# Substitutions in a nanobody designed against a cupin barrel protein

The target is Cupin 2, conserved barrel domain protein.

Target sequence: MEREEFTQILAREGFKEVVTVTREPDGFLDAHTHPFEAKALILRGELQIKTGSAEQTYQAGQVFHLFADEPHSETYGPEGVAYLVGRK

Starting nanobody, numbered sequentially along the chain: QVQLQESGGGLVQAGGSLRLSCAGSGRDSRLVRAAWFRQAPGKEREFVSSINVELGLAVYRDSVKGRFTIARDNAANAVYLQMNSLKPEDTAVYYCAALTVSSTRTYWGQGTQVTVSS

Computed backbone of the complex, before any changes:
Amino acid sequence: MEREEFTQILAREGFKEVVTVTREPDGFLDAHTHPFEAKALILRGELQIKTGSAEQTYQAGQVFHLFADEPHSETYGPEGVAYLVGRK
Amino acid sequence: QVQLQESGGGLVQAGGSLRLSCAGSGRDSRLVRAAWFRQAPGKEREFVSSINVELGLAVYRDSVKGRFTIARDNAANAVYLQMNSLKPEDTAVYYCAALTVSSTRTYWGQGTQVTVSS
């Protein structure tokens, strides 16, 4: 999915806060929550998200979703990751 | 297009059990990720549990872990929340939220009341 298409989806679905996030190579963020629903397009690099025992890896052009307050952990690939995230 | 229907709420004594249901209906309504949230009077809505419906794997908020179980029923296009060892602090309106195969949009049910009396 291209960035322009994704930005239009975020607007239609009411994601008013949109930011770019960059994370360091081989980084890890242990289990945590945040109070917003998140939808994000991977721009470059790789992100693995673990929710409980479920794991999924996302690469450039792929989209991930997290429910508000959903517990998850994050692992970043050898080149880190950058993603465009809508929050609401 | 897609509608979520919750059911199974009611009044129960502390220590009792209830099973909530959330069924998806409509065009292209197959659930792929689902969650239960709850909101008690005067409090913010809080996450209870979620499930990756395709893998059948779940995660829980700490306060319900070991007491609540989220499960899928793919034949019924539904998810369930089995609530055991209920406590008065579990009293809330419970909401189902879900994503479907056809949409990145999160759908929400109307809520079902759970009341746990001491």

All structures and binding effects here are model predictions, and experiments might show otherwise.

## Design 1: Position 34

Computationally, the binder carrying phenylalanine in place of Ala34, in CDR1, binds far less favorably than the parent sequence, here the starting nanobody. Ala34 only grazes target Phe67, and the variant has no reliable bound structure. In this sequence context, the ring may crowd neighboring binder residues. The substitution is dropped.

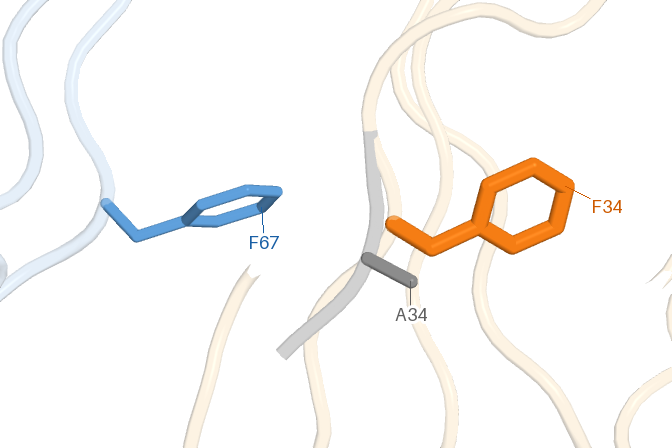
Phenylalanine (orange) in place of binder Ala34 (gray), with target Phe67 (blue). Each close-up shows one of several predicted models, with close polar atoms joined by dashes; the text goes by what most predictions agree on, which may be fewer bonds.

## Design 2: Position 34

In the variant with leucine in place of Ala34, the binder's predicted hold on the target is much weaker. The complex cannot be modelled with confidence, so no new contact can be compared with alanine's marginal one to target Phe67. Aliphatic bulk seems no easier to fit into these surroundings, and the parent sequence stands.

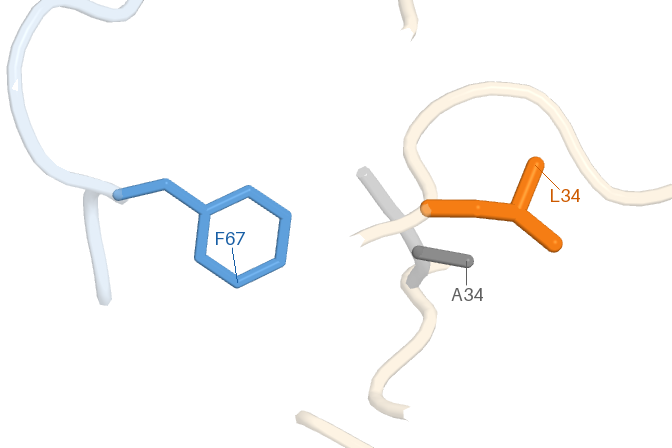
Leucine in place of binder Ala34, with target Phe67.

## Design 3: Positions 34 and 97

With isoleucine in place of Ala34 and leucine in place of Ala97 in CDR3, this binder is predicted to bind far more weakly. Ala97 lies against target Phe67 in the parent sequence, whereas the variant finds no dependable placement. Two larger side chains may leave too little room around that ring, although their effects cannot be separated. Neither is kept.

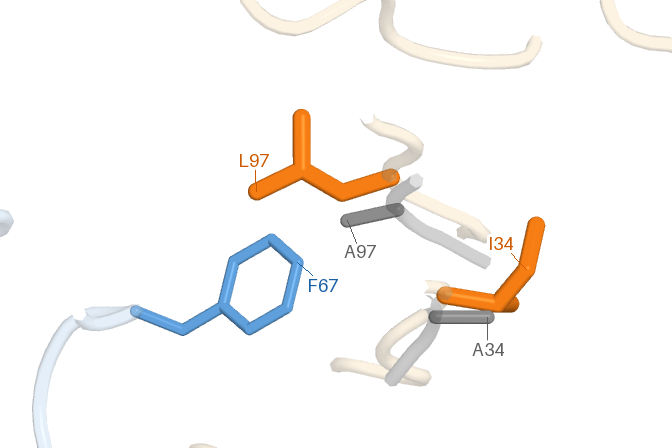
Leucine in place of binder Ala97 and isoleucine in place of Ala34, with target Phe67.

## Design 4: Position 98

Computationally, the binder carrying aspartate in place of Ala98, in CDR3, binds much less favorably than the parent sequence. Ala98 has no persistent target contact and the variant's binding mode is uncertain, so contacts do not explain the loss. A charge here might disturb the base of the loop. Alanine stays.

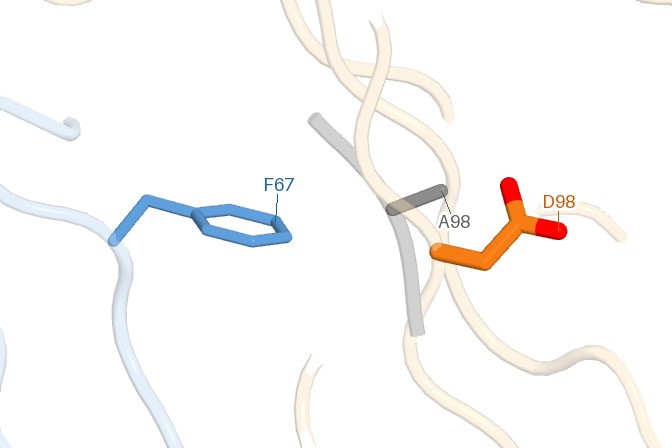
Aspartate in place of binder Ala98, with target Phe67.

## Design 5: Positions 57 and 99

In the variant with phenylalanine in place of Leu57 in CDR2 and isoleucine in place of Leu99 in CDR3, the modelled hold on the target is far weaker. Phe57 meets target Ser53 and Ala54, just as leucine does. Ile99 retains target His65 but loses Phe67. Packing also disappears between binder Ser50 and target Glu70, and between binder Val59 and target Gly52. These changes suggest a shifted fit, attributable to neither substitution alone, and both are discarded.

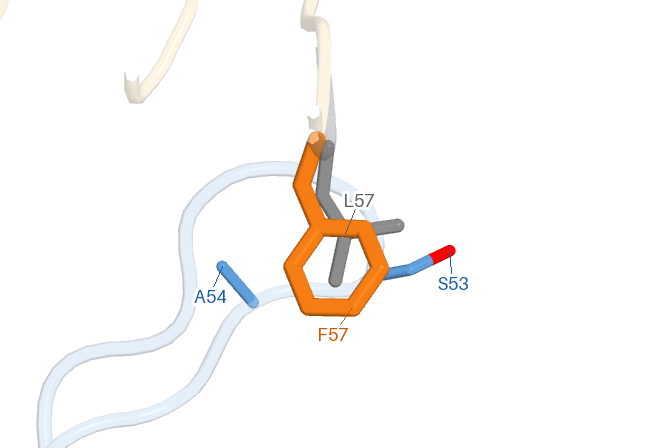
Phenylalanine in place of binder Leu57, with target Ser53 and Ala54.

## Design 6: Positions 33 and 99

With phenylalanine in place of Arg33 in CDR1 and glycine in place of Leu99, this binder is expected to bind much more weakly. In the parent sequence, Arg33 forms a hydrogen bond to target His65 and a salt bridge to Glu70 while resting on Phe67. Binder Leu99 also covers target His65 and Phe67. The variant yields no credible complex, perhaps because it puts a rigid, nonpolar ring beside polar groups while removing nearby packing. The parent sequence is retained.

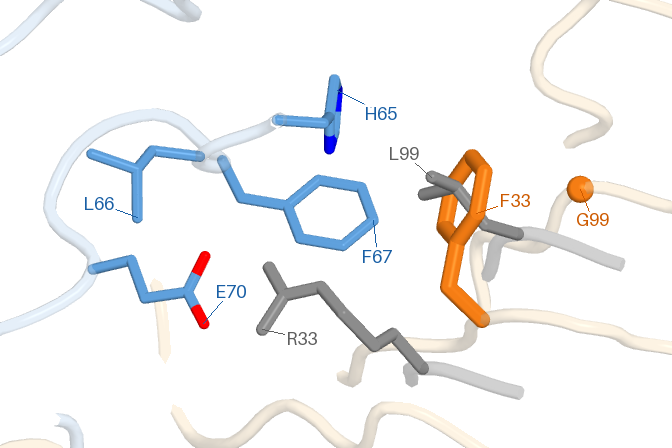
Phenylalanine in place of binder Arg33 and glycine in place of Leu99, with target His65, Phe67 and Glu70.

## Design 7: Positions 57 and 104

Computationally, the binder carrying alanine in place of Leu57 and tyrosine in place of Thr104, in CDR3, binds more favorably than the parent sequence. Ala57 still contacts target Ser53 and Ala54. Tyr104 gives up threonine's hydrogen bond to target Glu13 and its packing against Lys39, but keeps the backbone hydrogen bond to Lys39 and reaches Met1, Ile9 and Val63. Binder Thr106 trades a hydrogen bond to target His65 for one to Lys39, and binder Val59 leaves target Gly52.

Covering a hydrophobic patch with an aromatic ring plausibly explains the gain, although the tyrosine is not tested alone. Both substitutions enter the parent sequence.

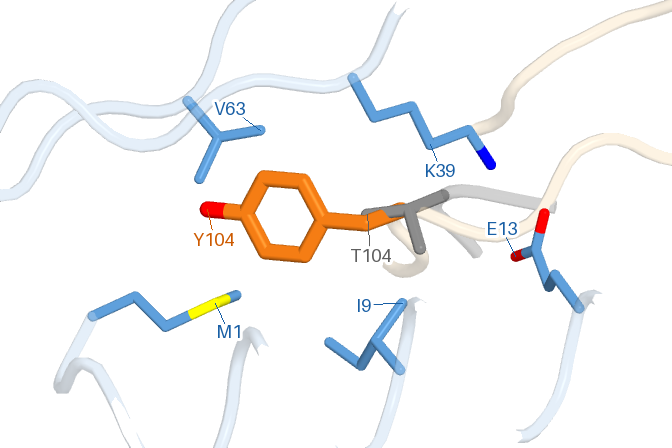
Tyrosine in place of binder Thr104, with target Met1, Ile9, Glu13, Lys39 and Val63.

## Design 8: Positions 33 and 57

In the variant with tyrosine in place of both Arg33 and Ala57, the predicted hold on the target is far weaker. Arg33 engages target His65, Phe67 and Glu70, and binder Ala57 meets target Ser53 and Ala54, but neither tyrosine can be placed reliably. As in design 6, a ring at position 33 may fit poorly, though the second substitution could contribute. Neither is carried forward.

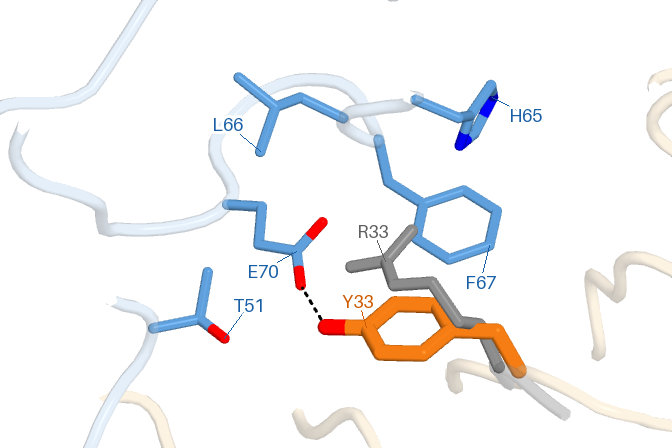
Tyrosine in place of binder Arg33, with target Thr51, His65, Phe67 and Glu70.

## Design 9: Position 99

With tyrosine in place of Leu99, this binder is predicted to bind more strongly. Leucine contacts target His65 and Phe67, whereas tyrosine contacts His65 and Lys39. Its broad ring may suit the histidine and the aliphatic stem of the lysine. Binder Thr106 also gains packing against target Glu37 and recovers its hydrogen bond to His65, while binder Arg105 loses a backbone hydrogen bond to target Glu13. Tyr99 joins the parent sequence.

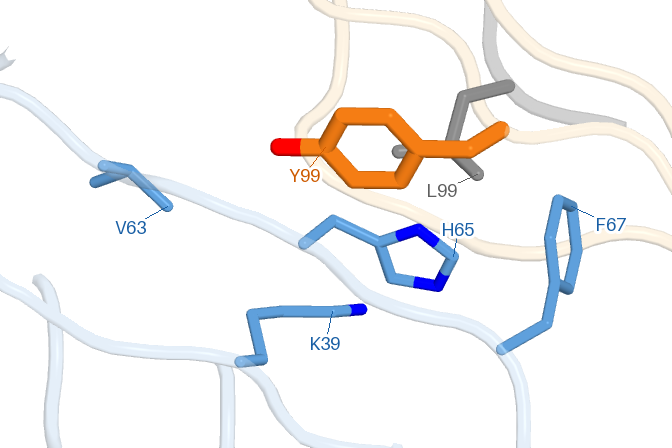
Tyrosine in place of binder Leu99, with target Lys39, Val63, His65 and Phe67.

## Design 10: Positions 32 and 33

Computationally, the binder carrying lysine in place of Val32 and serine in place of Arg33, both in CDR1, binds comparably to the parent sequence. Val32 has no lasting target contact, and Lys32 merely brushes target Gln56. Ser33 lacks arginine's hydrogen bonds and salt bridge, barely reaching target His65 and Phe67, and binder Tyr99 loses target Lys39. The arginine's network thus appears dispensable, unless the new lysine compensates. The parent sequence is unchanged.

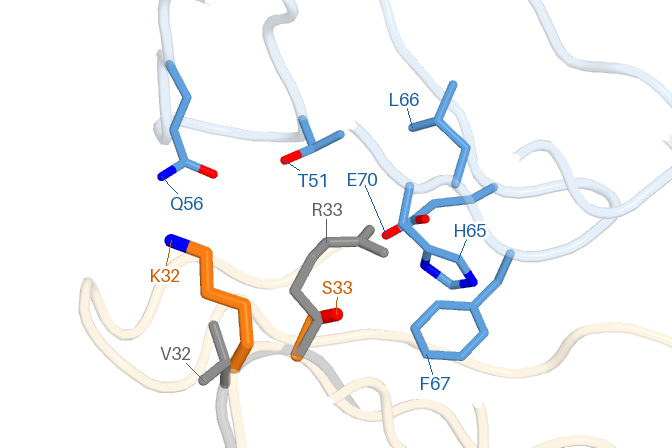
Serine in place of binder Arg33 and lysine in place of Val32, with target Gln56, His65, Phe67 and Glu70.

## Design 11: Positions 33 and 59

In the variant with serine in place of Arg33 and threonine in place of Val59 in CDR2, the modelled hold on the target is essentially unchanged. Threonine, similar in shape to valine, preserves packing against target Thr51 and Pro71. Ser33 again forfeits arginine's polar contacts. Binder Arg105 gains a salt bridge to target Glu13, while binder Tyr99 and Thr106 lose packing against target Lys39 and Glu37, respectively. Serine seems tolerated in a second pairing, but neither substitution is adopted.

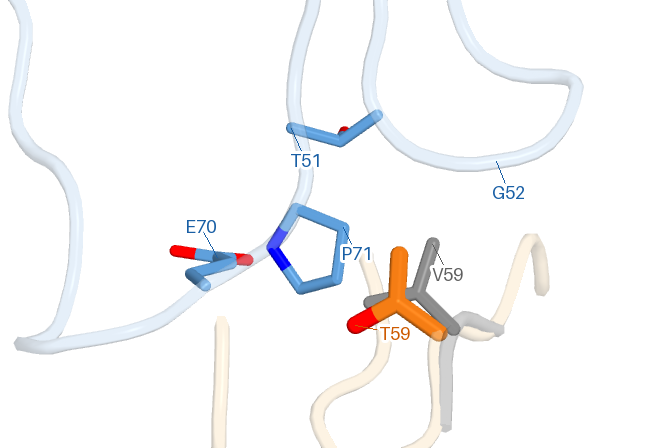
Threonine in place of binder Val59, with target Thr51, Gly52, Glu70 and Pro71.

## Design 12: Position 97

With tyrosine in place of Ala97, this binder is expected to bind more weakly. Tyrosine keeps the contact with target Phe67 and adds packing and a hydrogen bond to Glu37. However, binder Thr106 loses those same interactions with Glu37, and its hydrogen bond to target His65 gives way to packing. The large ring apparently displaces a useful neighbor, so Ala97 remains.

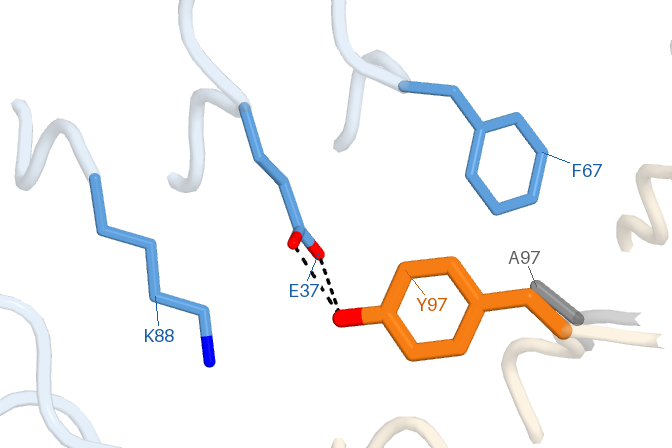
Tyrosine in place of binder Ala97, with target Glu37, Phe67 and Lys88.

## Design 13: Positions 34 and 97

Computationally, the binder carrying phenylalanine in place of Ala34 and glycine in place of Ala97 binds more favorably than the parent sequence. Position 34 still only grazes target Phe67, and Gly97 touches it less than alanine does. The new contacts arise elsewhere: binder framework Trp108 packs against target Phe67, binder Leu55 reaches target Gln56, and binder Arg105 forms a salt bridge with target Glu13.

Given the large predicted loss with Phe34 in design 1, glycine may create room for the ring and let the surface repack. Glycine is not tested alone, however, and the parent sequence has changed in between. Both substitutions are kept.

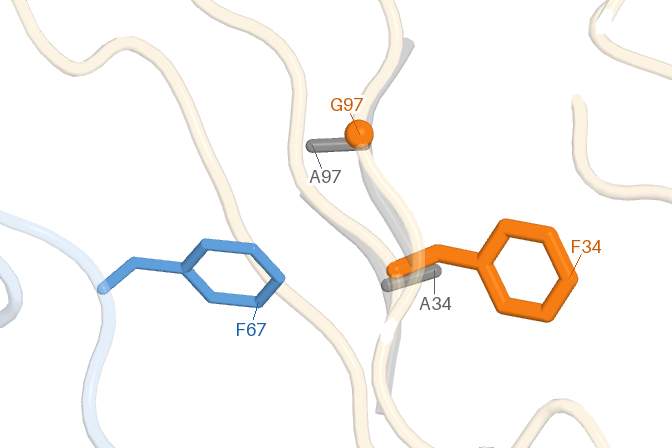
Glycine in place of binder Ala97 and phenylalanine in place of Ala34, with target Phe67.

## Design 14: Positions 33 and 58

In the variant with asparagine in place of Arg33 and lysine in place of Ala58 in CDR2, the predicted hold on the target is weaker. Asn33 only skims target His65 and Phe67, without arginine's hydrogen bonds or salt bridge, and binder Ser50 loses packing against target Glu70. Position 58 scarcely meets target Gly52 before or after. Because the serine variants lose the same arginine contacts without a net penalty, the cause may lie in asparagine itself, Lys58 or the altered background. Both substitutions are dropped.

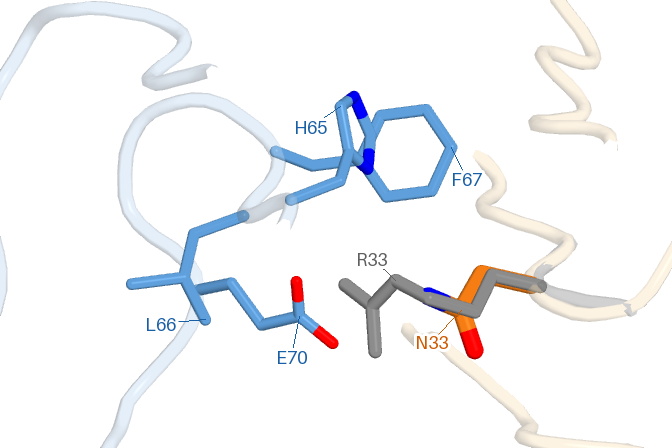
Asparagine in place of binder Arg33, with target His65, Leu66, Phe67 and Glu70.

## Design 15: Position 34

With glutamate in place of Phe34, this binder is predicted to bind more weakly. Both side chains make minimal contact with target Phe67. Binder Asn52 gains target Ala54, but binder Leu55 loses target Gln56, and binder Thr106 loses its packing against target Glu37 and its hydrogen bond to Lys39. The effect seems indirect, possibly from a charge unsettling the binder's internal packing. Phe34 is retained.

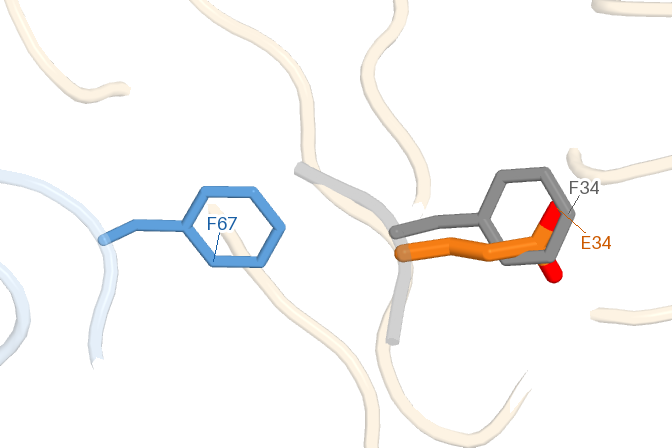
Glutamate in place of binder Phe34, with target Phe67.

## Design 16: Positions 33 and 99

Computationally, the binder carrying phenylalanine in place of Arg33 and glycine in place of Tyr99 binds far less favorably than the parent sequence. No trustworthy complex emerges. The pair removes both the arginine that bonds to target His65 and Glu70 and the ring that covers Lys39 and His65. As in design 6, misplaced bulk and lost packing may combine. Neither substitution is kept.

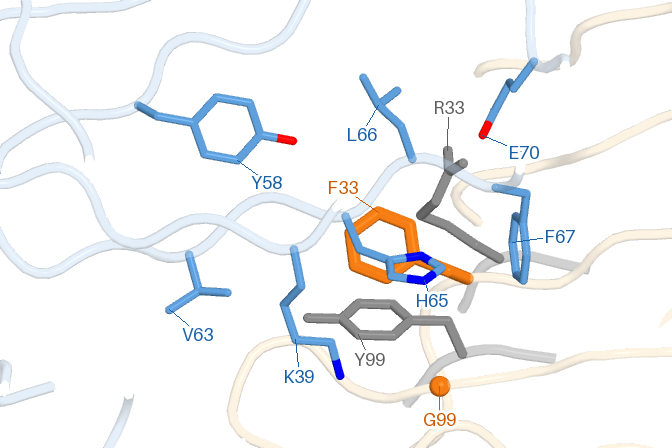
Phenylalanine in place of binder Arg33 and glycine in place of Tyr99, with target Lys39, His65, Phe67 and Glu70.

## What the predictions favor

Design 13 is the best overall, with a confidently modelled interface and far better predicted binding than the start. It carries Phe34, Ala57, Gly97, Tyr99 and Tyr104.

Final sequence: QVQLQESGGGLVQAGGSLRLSCAGSGRDSRLVRFAWFRQAPGKEREFVSSINVELGAAVYRDSVKGRFTIARDNAANAVYLQMNSLKPEDTAVYYCGAYTVSSYRTYWGQGTQVTVSS

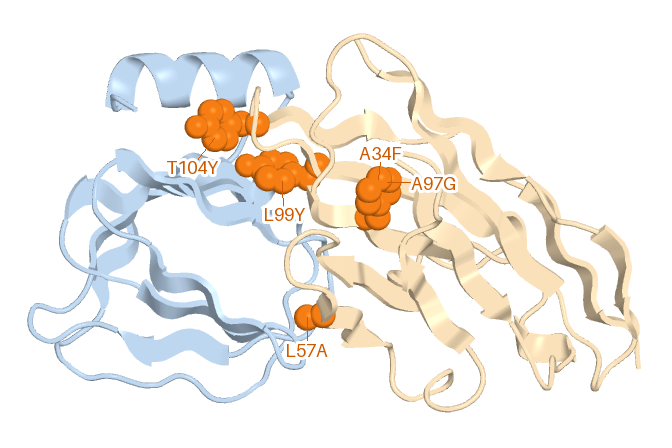
The final complex, with the target in pale blue, the binder in pale orange and side chains that differ from the start as orange spheres.

The predictions favor a binder that surrounds target Phe67 with nonpolar surface, supplied here by binder Ala35, Phe37 and Trp108. Binder Phe47 covers the target loop from Asp69 to Pro71, while modest side chains at binder positions 55, 57 and 59 meet target Thr51, Ala54 and Gln56. In CDR3, they favor tyrosine at 99 against target Lys39 and His65, and tyrosine at 104, introduced with Ala57, over target Met1, Ile9 and Val63.

Polar partners serve the target's charges: binder Arg33 and Ser50 for Glu70, binder Arg105 for Glu13, and binder Thr106 for Glu37 and Lys39. Serine also appears tolerated at 33.

The predictions disfavor bulk at 97, acidic residues at 34 or 98, and every tested combination with an aromatic at 33 or glycine at 99. A large hydrophobic residue at 34 is favored only alongside glycine at 97, so these positions are best designed together.